User: The target is an MmcQ/YjbR family DNA-binding protein from Bacteroidota.

Target sequence: MDIEQVRDCALALPGAYECFPFGKFPHAADVWVVKVEGKMFLMCDLADLPLRVDLKAGEQALFRMQQYRAVEKGFVNGWCCVLLEGDVPGQVLRGWLEDSYRRVLRGLPRRLREKYTLEE

Starting minibinder: MKEEFSLDTLKKRLMRFIMKLLDEFGDDEEIYEMLEEVETADPDTLIKIVKRFIKVVKRKSDDDAGKKFMEDSDNINYLMELIAQVKKLKKKEE

Backbone model:
Amino acid sequence: MDIEQVRDCALALPGAYECFPFGKFPHAADVWVVKVEGKMFLMCDLADLPLRVDLKAGEQALFRMQQYRAVEKGFVNGWCCVLLEGDVPGQVLRGWLEDSYRRVLRGLPRRLREKYTLEE
Amino acid sequence: MKEEFSLDTLKKRLMRFIMKLLDEFGDDEEIYEMLEEVETADPDTLIKIVKRFIKVVKRKSDDDAGKKFMEDSDNINYLMELIAQVKKLKKKEE
């Protein structure tokens, strides 16, 4: 999959929206992020060629790195970084994109946290 | 590792770590300031920023994402490797 196909898949997910949250920093100006409920599930530095995408993988991060040469550890624990021009098939990457989205939704303490922040 | 990292690449890697933490903590002024400092850092300053980042995350590690971040030895190892790569870059400049 190329980055435009990744974008189309990501934005098709309910409540997903894209942004450039660090647009004023020269070294991060092209960091493209897709979020749901205020949390990122997809990140790509569009200026860092060849293009890579970071996805939340939880416990699967290590297994994905072992299965594919194009996969390395993401920028924090529980994320993986995927080279788009590598050995990961598009169907697999789409599944990982959808999995990252679901993991972010499952991990949100949004109800309690939002009530705590909004009501106080 | 066969990769040689430029200062620019090391800055980008550090900024990615910091950006994720801002997502977890929200708009944290102290963490945000570190992004500004990375943009103009020389190698010595970049090492200091990484060390300060670790200290800031430790201070914020009560029952939040900072605690989970610091409890994972892979995250600390990644930051230590980043410091080591900056030090290698300095020695090539000497």

All structures and binding outcomes here are computer predictions, not measurements.

What does the binder mutation R13K do? Arg13, in helix 1, has no steady target contact.

Advisor: Predicted affinity is about the same. Lysine keeps the charge and makes no steady contact either. The starting design remains the running best.

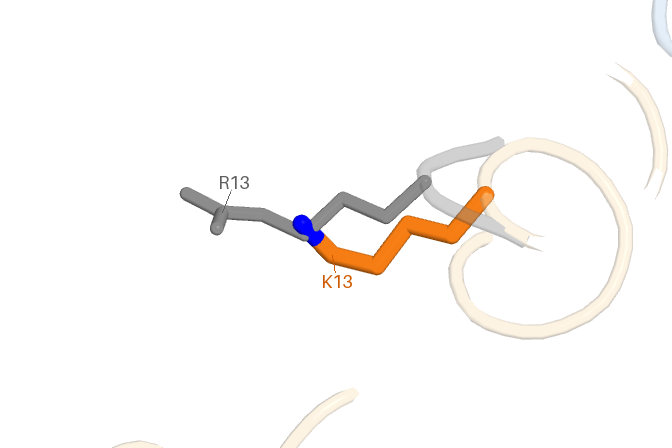
R13K, with no target residue near enough to draw; close-ups show old side chains in gray, new ones in orange and target residues in blue. In every panel, a dashed line is a polar contact in that particular model; the text counts only contacts that most of the models share.

User: What about L22N with L35D? Leu22 grazes target Phe22, and Leu35, in helix 2, packs against target Phe22 and Phe25.

Advisor: The pair is predicted to diminish binding and is dropped. No reliable bound structure emerges. Polar groups probably suit this aromatic patch poorly, though either mutation could be responsible.

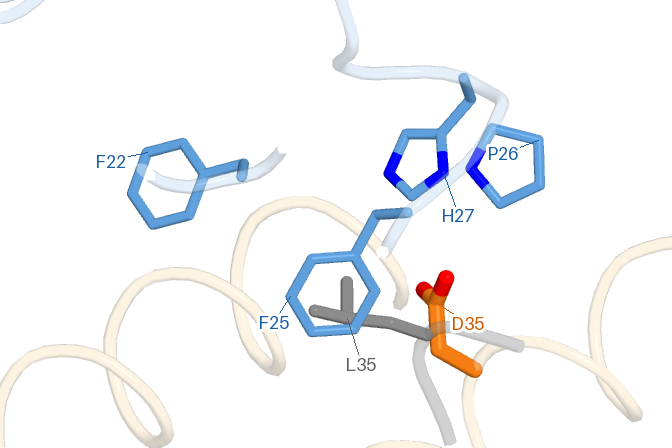
L35D with target Phe22, Phe25, Pro26 and His27.

User: And F17Y, D23N, E24V and E39D together? Phe17 touches target Phe75 and Val76. Asp23 contacts target Lys35, Lys39 and Met40, while Glu24 brushes that Lys39. Glu39 lies against the target's Phe25–His27 loop, hydrogen-bonding to His27's side chain and backbone.

Advisor: Predicted affinity is lower, so none is kept. The binder's placement becomes too uncertain to read contacts or single out a cause.

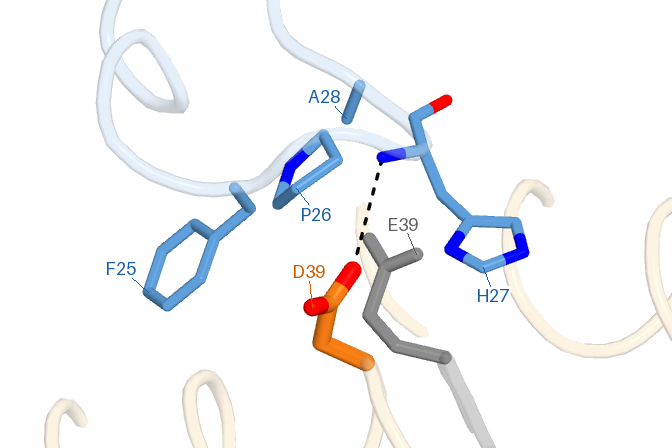
E39D with target Phe25, Pro26, His27 and Ala28.

User: How do M1S, M19I, K20I and L22M fare? Met1 has no steady contact. Met19 touches target Phe22, Ala28 and Val31; Lys20 rests on target Phe75, Val76 and Trp79; Leu22 skims target Phe22.

Advisor: They are predicted to boost binding and give a new running best. Ile20 keeps lysine's partners and adds target Met40 and Met43. Ile19 retains only target Phe22, and Ser1 and Met22 make no steady contact. Binder Glu24 gains a hydrogen bond to target Trp79. Replacing a charge with hydrocarbon on this greasy surface plausibly helps, but K20I is not tested alone.

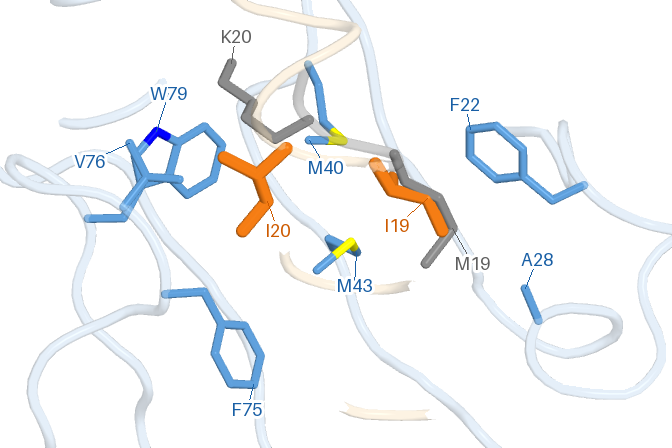
K20I and M19I with target Phe22, Met40, Met43, Phe75, Val76 and Trp79.

User: What does E39L do alone? Glu39 still packs along the target loop and hydrogen-bonds to His27.

Advisor: It is predicted to be harmful and is discarded. The complex has no dependable arrangement. Leucine's side chain cannot hydrogen-bond, which suggests that the loop needs a polar partner here.

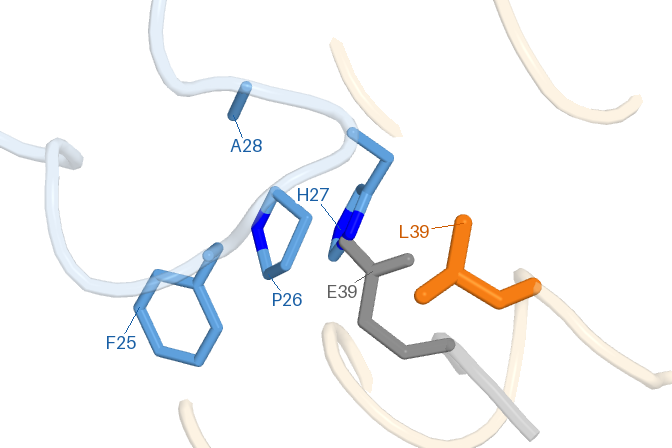
E39L with target Phe25, Pro26, His27 and Ala28.

User: And R16H? Arg16, in helix 1, forms salt bridges with target Asp48 and Asp54 and touches target Phe75.

Advisor: Predicted affinity is higher, and His16 joins the running best. It hydrogen-bonds to target Asp45 and packs against that residue, Met43 and Phe75. Binder Ile19 also reaches target Val31. A compact polar ring may fit this mixed surface well enough to outweigh the lost salt bridges.

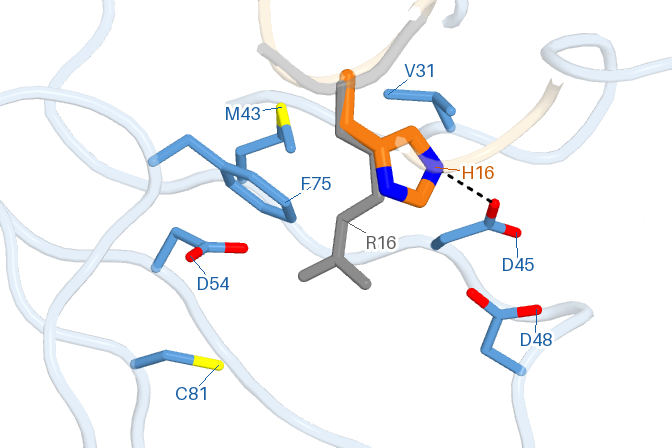
R16H with target Met43, Asp45, Asp48, Asp54 and Phe75.

User: What about E39P with D74E? Glu39 holds the target's His27 loop, and Asp74, in helix 4, forms a salt bridge with target Lys73.

Advisor: Together they are predicted to diminish binding, so both are left out. Glu74 preserves the salt bridge. Pro39 touches target Pro26 and His27 without hydrogen bonds, and binder Asp8, Lys12 and Met15 lose packing on that loop. Proline, which also disturbs helices, is the likelier cause.

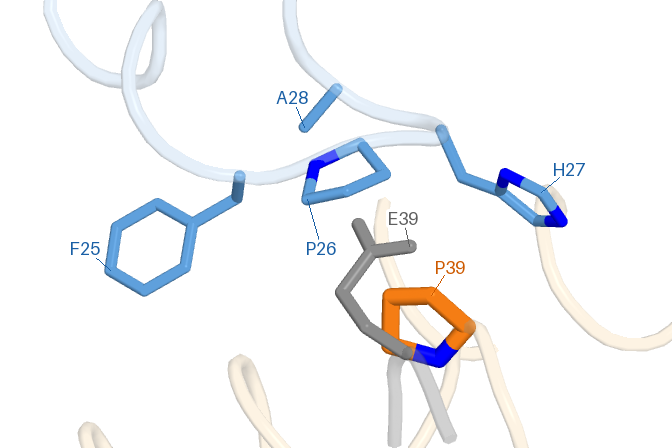
E39P with target Phe25, Pro26, His27 and Ala28.

User: How about M15V, F17H, D72V and K92A? Met15 touches target Phe25, His27 and Ala28, and Phe17 touches target Phe75. Asp72 hydrogen-bonds to target Asn77, while Lys92 has no steady partner.

Advisor: The set is predicted to be harmless but is not adopted. Val15 loses target Phe25, Val72 loses Asn77, and Ala92 stays out of contact. His17 adds a hydrogen bond to the backbone of target Phe75. Gains and losses may cancel.

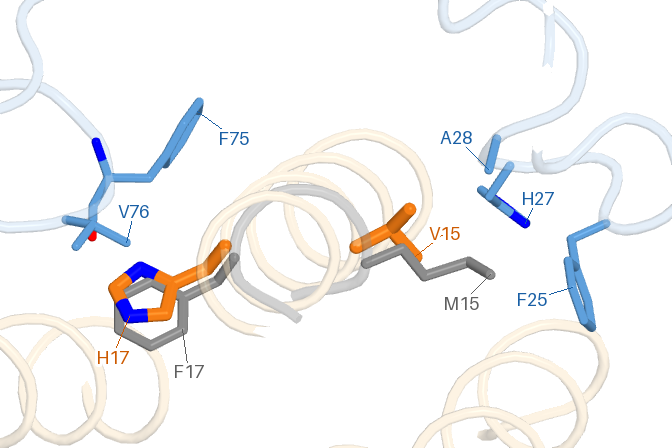
M15V and F17H with target Phe25, His27, Ala28, Phe75 and Val76.

User: And E81N? Glu81, in helix 4, makes no steady target contact.

Advisor: Predicted binding hardly moves, and the running best stands. Asn81 also lies outside the interface, so its missing charge probably matters little.

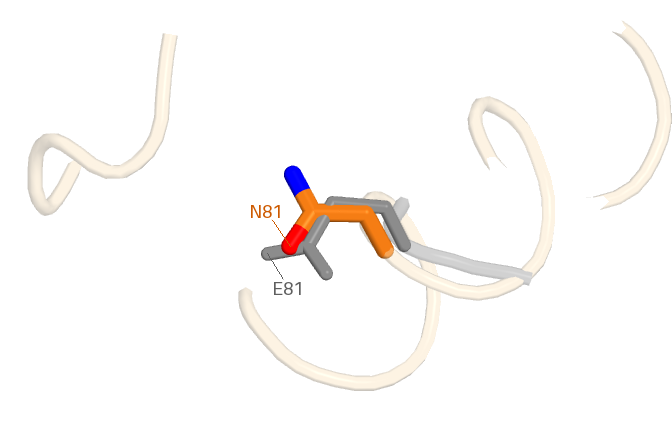
E81N, with no target residue near enough to draw.

User: What does I19L do? Ile19 rests on target Phe22 and Val31.

Advisor: Predicted affinity is essentially unchanged, so isoleucine stays. Leu19 adds target Pro21, Met40 and Met43, yet this broader packing brings no evident gain. Either hydrophobic shape seems acceptable.

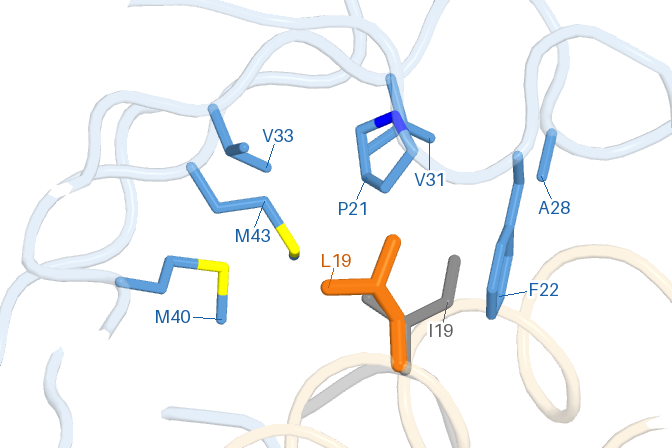
I19L with target Pro21, Phe22, Val31, Met40 and Met43.

User: What about M22K, D23N and N75D? Met22 grazes target Phe22. Asp23 hydrogen-bonds through its backbone to target Lys39 and also bonds to target Met40's backbone. Asn75 skims target Phe75, Val76 and Asn77.

Advisor: These are predicted to be harmless, and the running best is unchanged. Asn23 makes the same hydrogen bonds, suggesting that the charge is dispensable. Lys22 has no steady contact, and Asp75 stays peripheral.

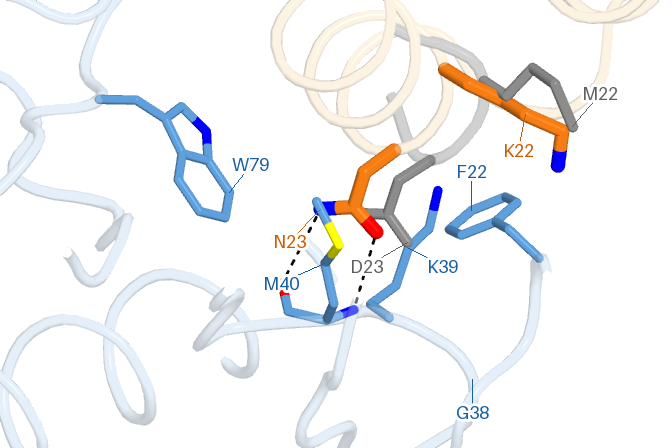
D23N and M22K with target Phe22, Lys39 and Met40.

User: And F17L with E39L? Phe17 leans on target Phe75, and Glu39 hydrogen-bonds to target His27.

Advisor: The combination is predicted to be harmful and is rejected. Leu17 still touches target Phe75. Leu39 retains only packing on target His27, which binder Asp8 and Lys11 no longer contact. As with E39L alone, lost hydrogen bonds are a likely cause.

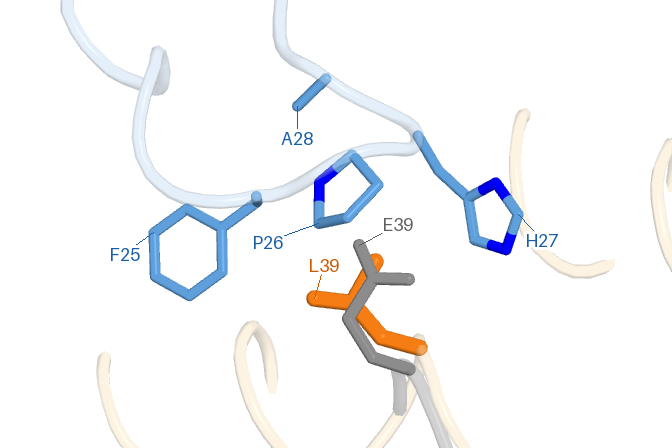
E39L with target Phe25, Pro26, His27 and Ala28.

User: How do K11R and E39D fare? Lys11 packs against target His27, while Glu39 bonds to it and touches target Phe25 and Pro26.

Advisor: Predicted affinity is lower, and neither is kept. Arg11 has no steady contact. The shorter Asp39 still hydrogen-bonds to target His27 but misses Phe25. Reach may therefore matter alongside polarity, although the two mutations cannot be separated.

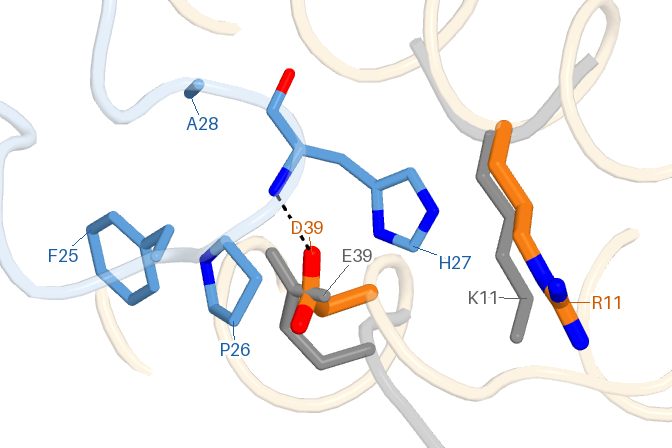
E39D and K11R with target Phe25, Pro26, His27 and Ala28.

User: What about F25Q, L35M and D72S? The binder's own Phe25 has no steady target contact. Leu35 packs against target Phe22 and Phe25, and Asp72 hydrogen-bonds to target Asn77.

Advisor: This set is predicted to boost binding, and all three enter the running best. Met35 keeps both aromatic partners, while Gln25 and Ser72 have no steady contacts. Binder Phe17 gains target Val76, and Ile19 gains target Met43. Flexible methionine may settle better against the rings, though this trial does not isolate it.

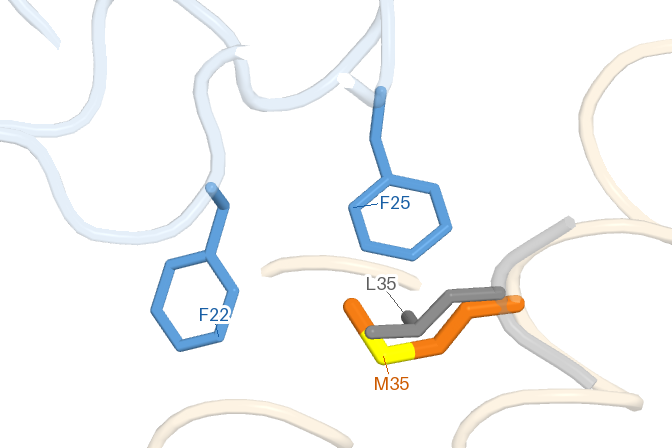
L35M with target Phe22 and Phe25.

User: And I20L with E71K? Ile20 touches target Met43, Asp54, Phe75, Val76 and Trp79, and Glu71 brushes target Asn77.

Advisor: Predicted affinity stays level, so neither is carried forward. Leu20 keeps all those partners except Asp54, and Lys71 has no steady contact. The hydrophobic patch appears to accept either isomer.

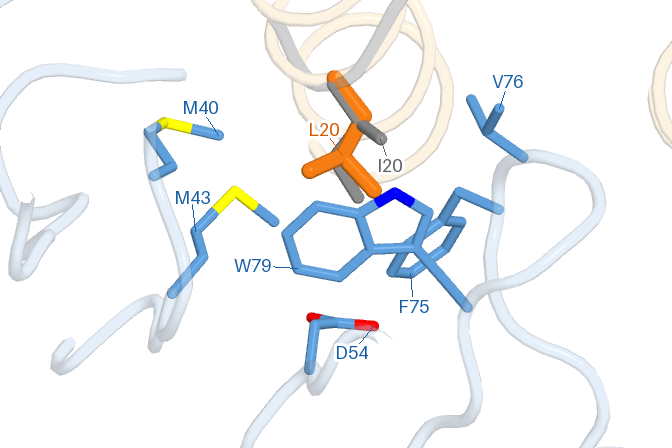
I20L with target Met43, Asp54, Phe75, Val76 and Trp79.

User: What does D8E do? Asp8, in helix 1, packs against target His27 and hydrogen-bonds to it.

Advisor: It is predicted to be harmless, and Asp8 stays. Glu8 loses the packing but keeps the hydrogen bond, so either acid seems to serve.

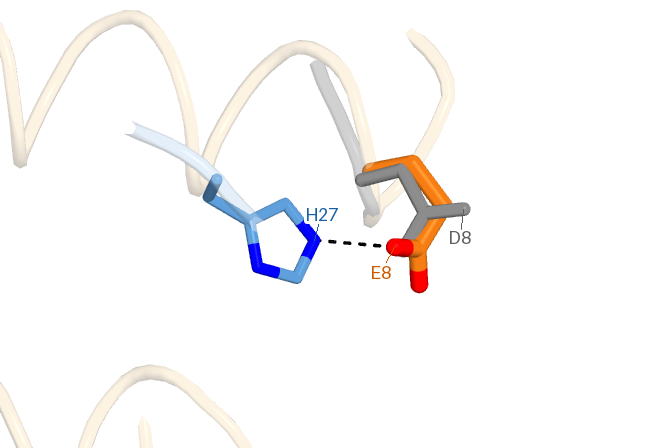
D8E with target His27.

User: How about F17H with Y78F? Phe17 touches target Phe75 and Val76, and Tyr78, in helix 4, also touches that Phe75.

Advisor: The pair is predicted to be helpful and becomes part of the running best. His17 trades packing for a hydrogen bond to target Phe75's backbone, while Phe78 still packs against that residue. Polar and nonpolar partners may complement each other here. F17H also appeared in a neutral set, so neither mutation earns sole credit.

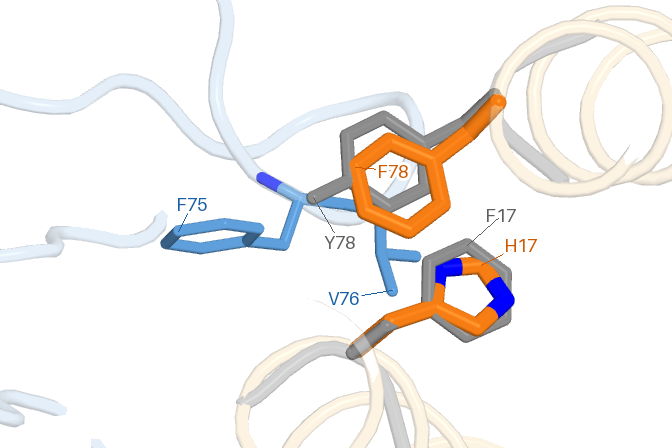
F17H and Y78F with target Phe75 and Val76.

User: And M35L? Met35 lies against target Phe22 and Phe25.

Advisor: Predicted affinity is far lower, so methionine stays. Leu35 touches only target Phe25, and binder Ile19, Leu21 and Met22 lose packing on target Val31, Val76 and Phe22, respectively. Methionine's longer, unbranched chain probably helps seat this whole region. Leucine reached both rings in earlier designs, so its fit seems to depend on its neighbors.

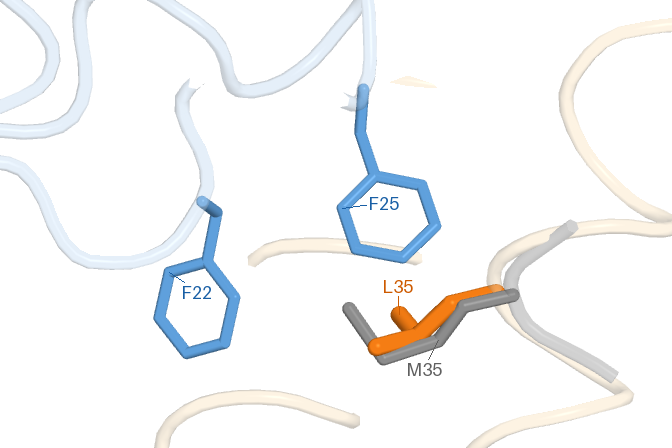
M35L with target Phe22 and Phe25.

User: What about M15T? Met15 packs against target Phe25 and His27.

Advisor: It is predicted to diminish binding and is not kept. Thr15 only grazes target His27 and Ala28, and binder Met35 loses target Phe22. Similarly sized valine was tolerated among other mutations, so threonine's polarity may matter as well as its shortness.

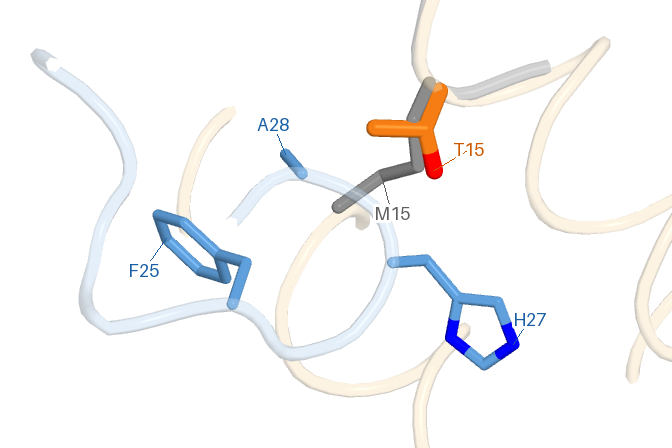
M15T with target Phe25 and His27.

User: Which design is best overall, and what does this target want?

Advisor: The best carries M1S, R16H, F17H, M19I, K20I, L22M, F25Q, L35M, D72S and Y78F. Its predicted affinity is far higher than the starting design's, and its modelled interface is confident.

Final sequence: SKEEFSLDTLKKRLMHHIIILMDEQGDDEEIYEMMEEVETADPDTLIKIVKRFIKVVKRKSDDDAGKKFMESSDNINFLMELIAQVKKLKKKEE

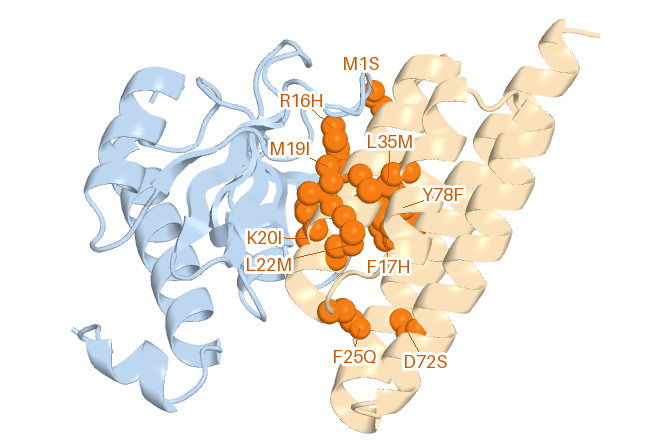
The final complex, with the target pale blue, the binder pale orange and side chains that differ from the start as orange spheres.

The predictions favor hydrophobic packing from helices 1 and 2, supported by well-placed hydrogen bonds. Binder Met35 and Met15 suit the target's Phe22–Phe25 patch. Isoleucine or leucine works at binder position 19, against target Phe22 and Val31, and at position 20, against target Met43, Phe75, Val76 and Trp79.

Among polar contacts, they favor binder Glu39 at target His27, with either acid at position 8, and binder His16 at target Asp45. Binder position 23 appears to accept aspartate or asparagine beside target Lys39 and Met40. Binder His17 and Phe78 are favored as a pair around target Phe75.

They argue against leucine at binder position 35, threonine at 15 and, less directly, a charge at 20 or 35. Binder Glu39 is best left alone, since every trial that replaces it lowers predicted affinity.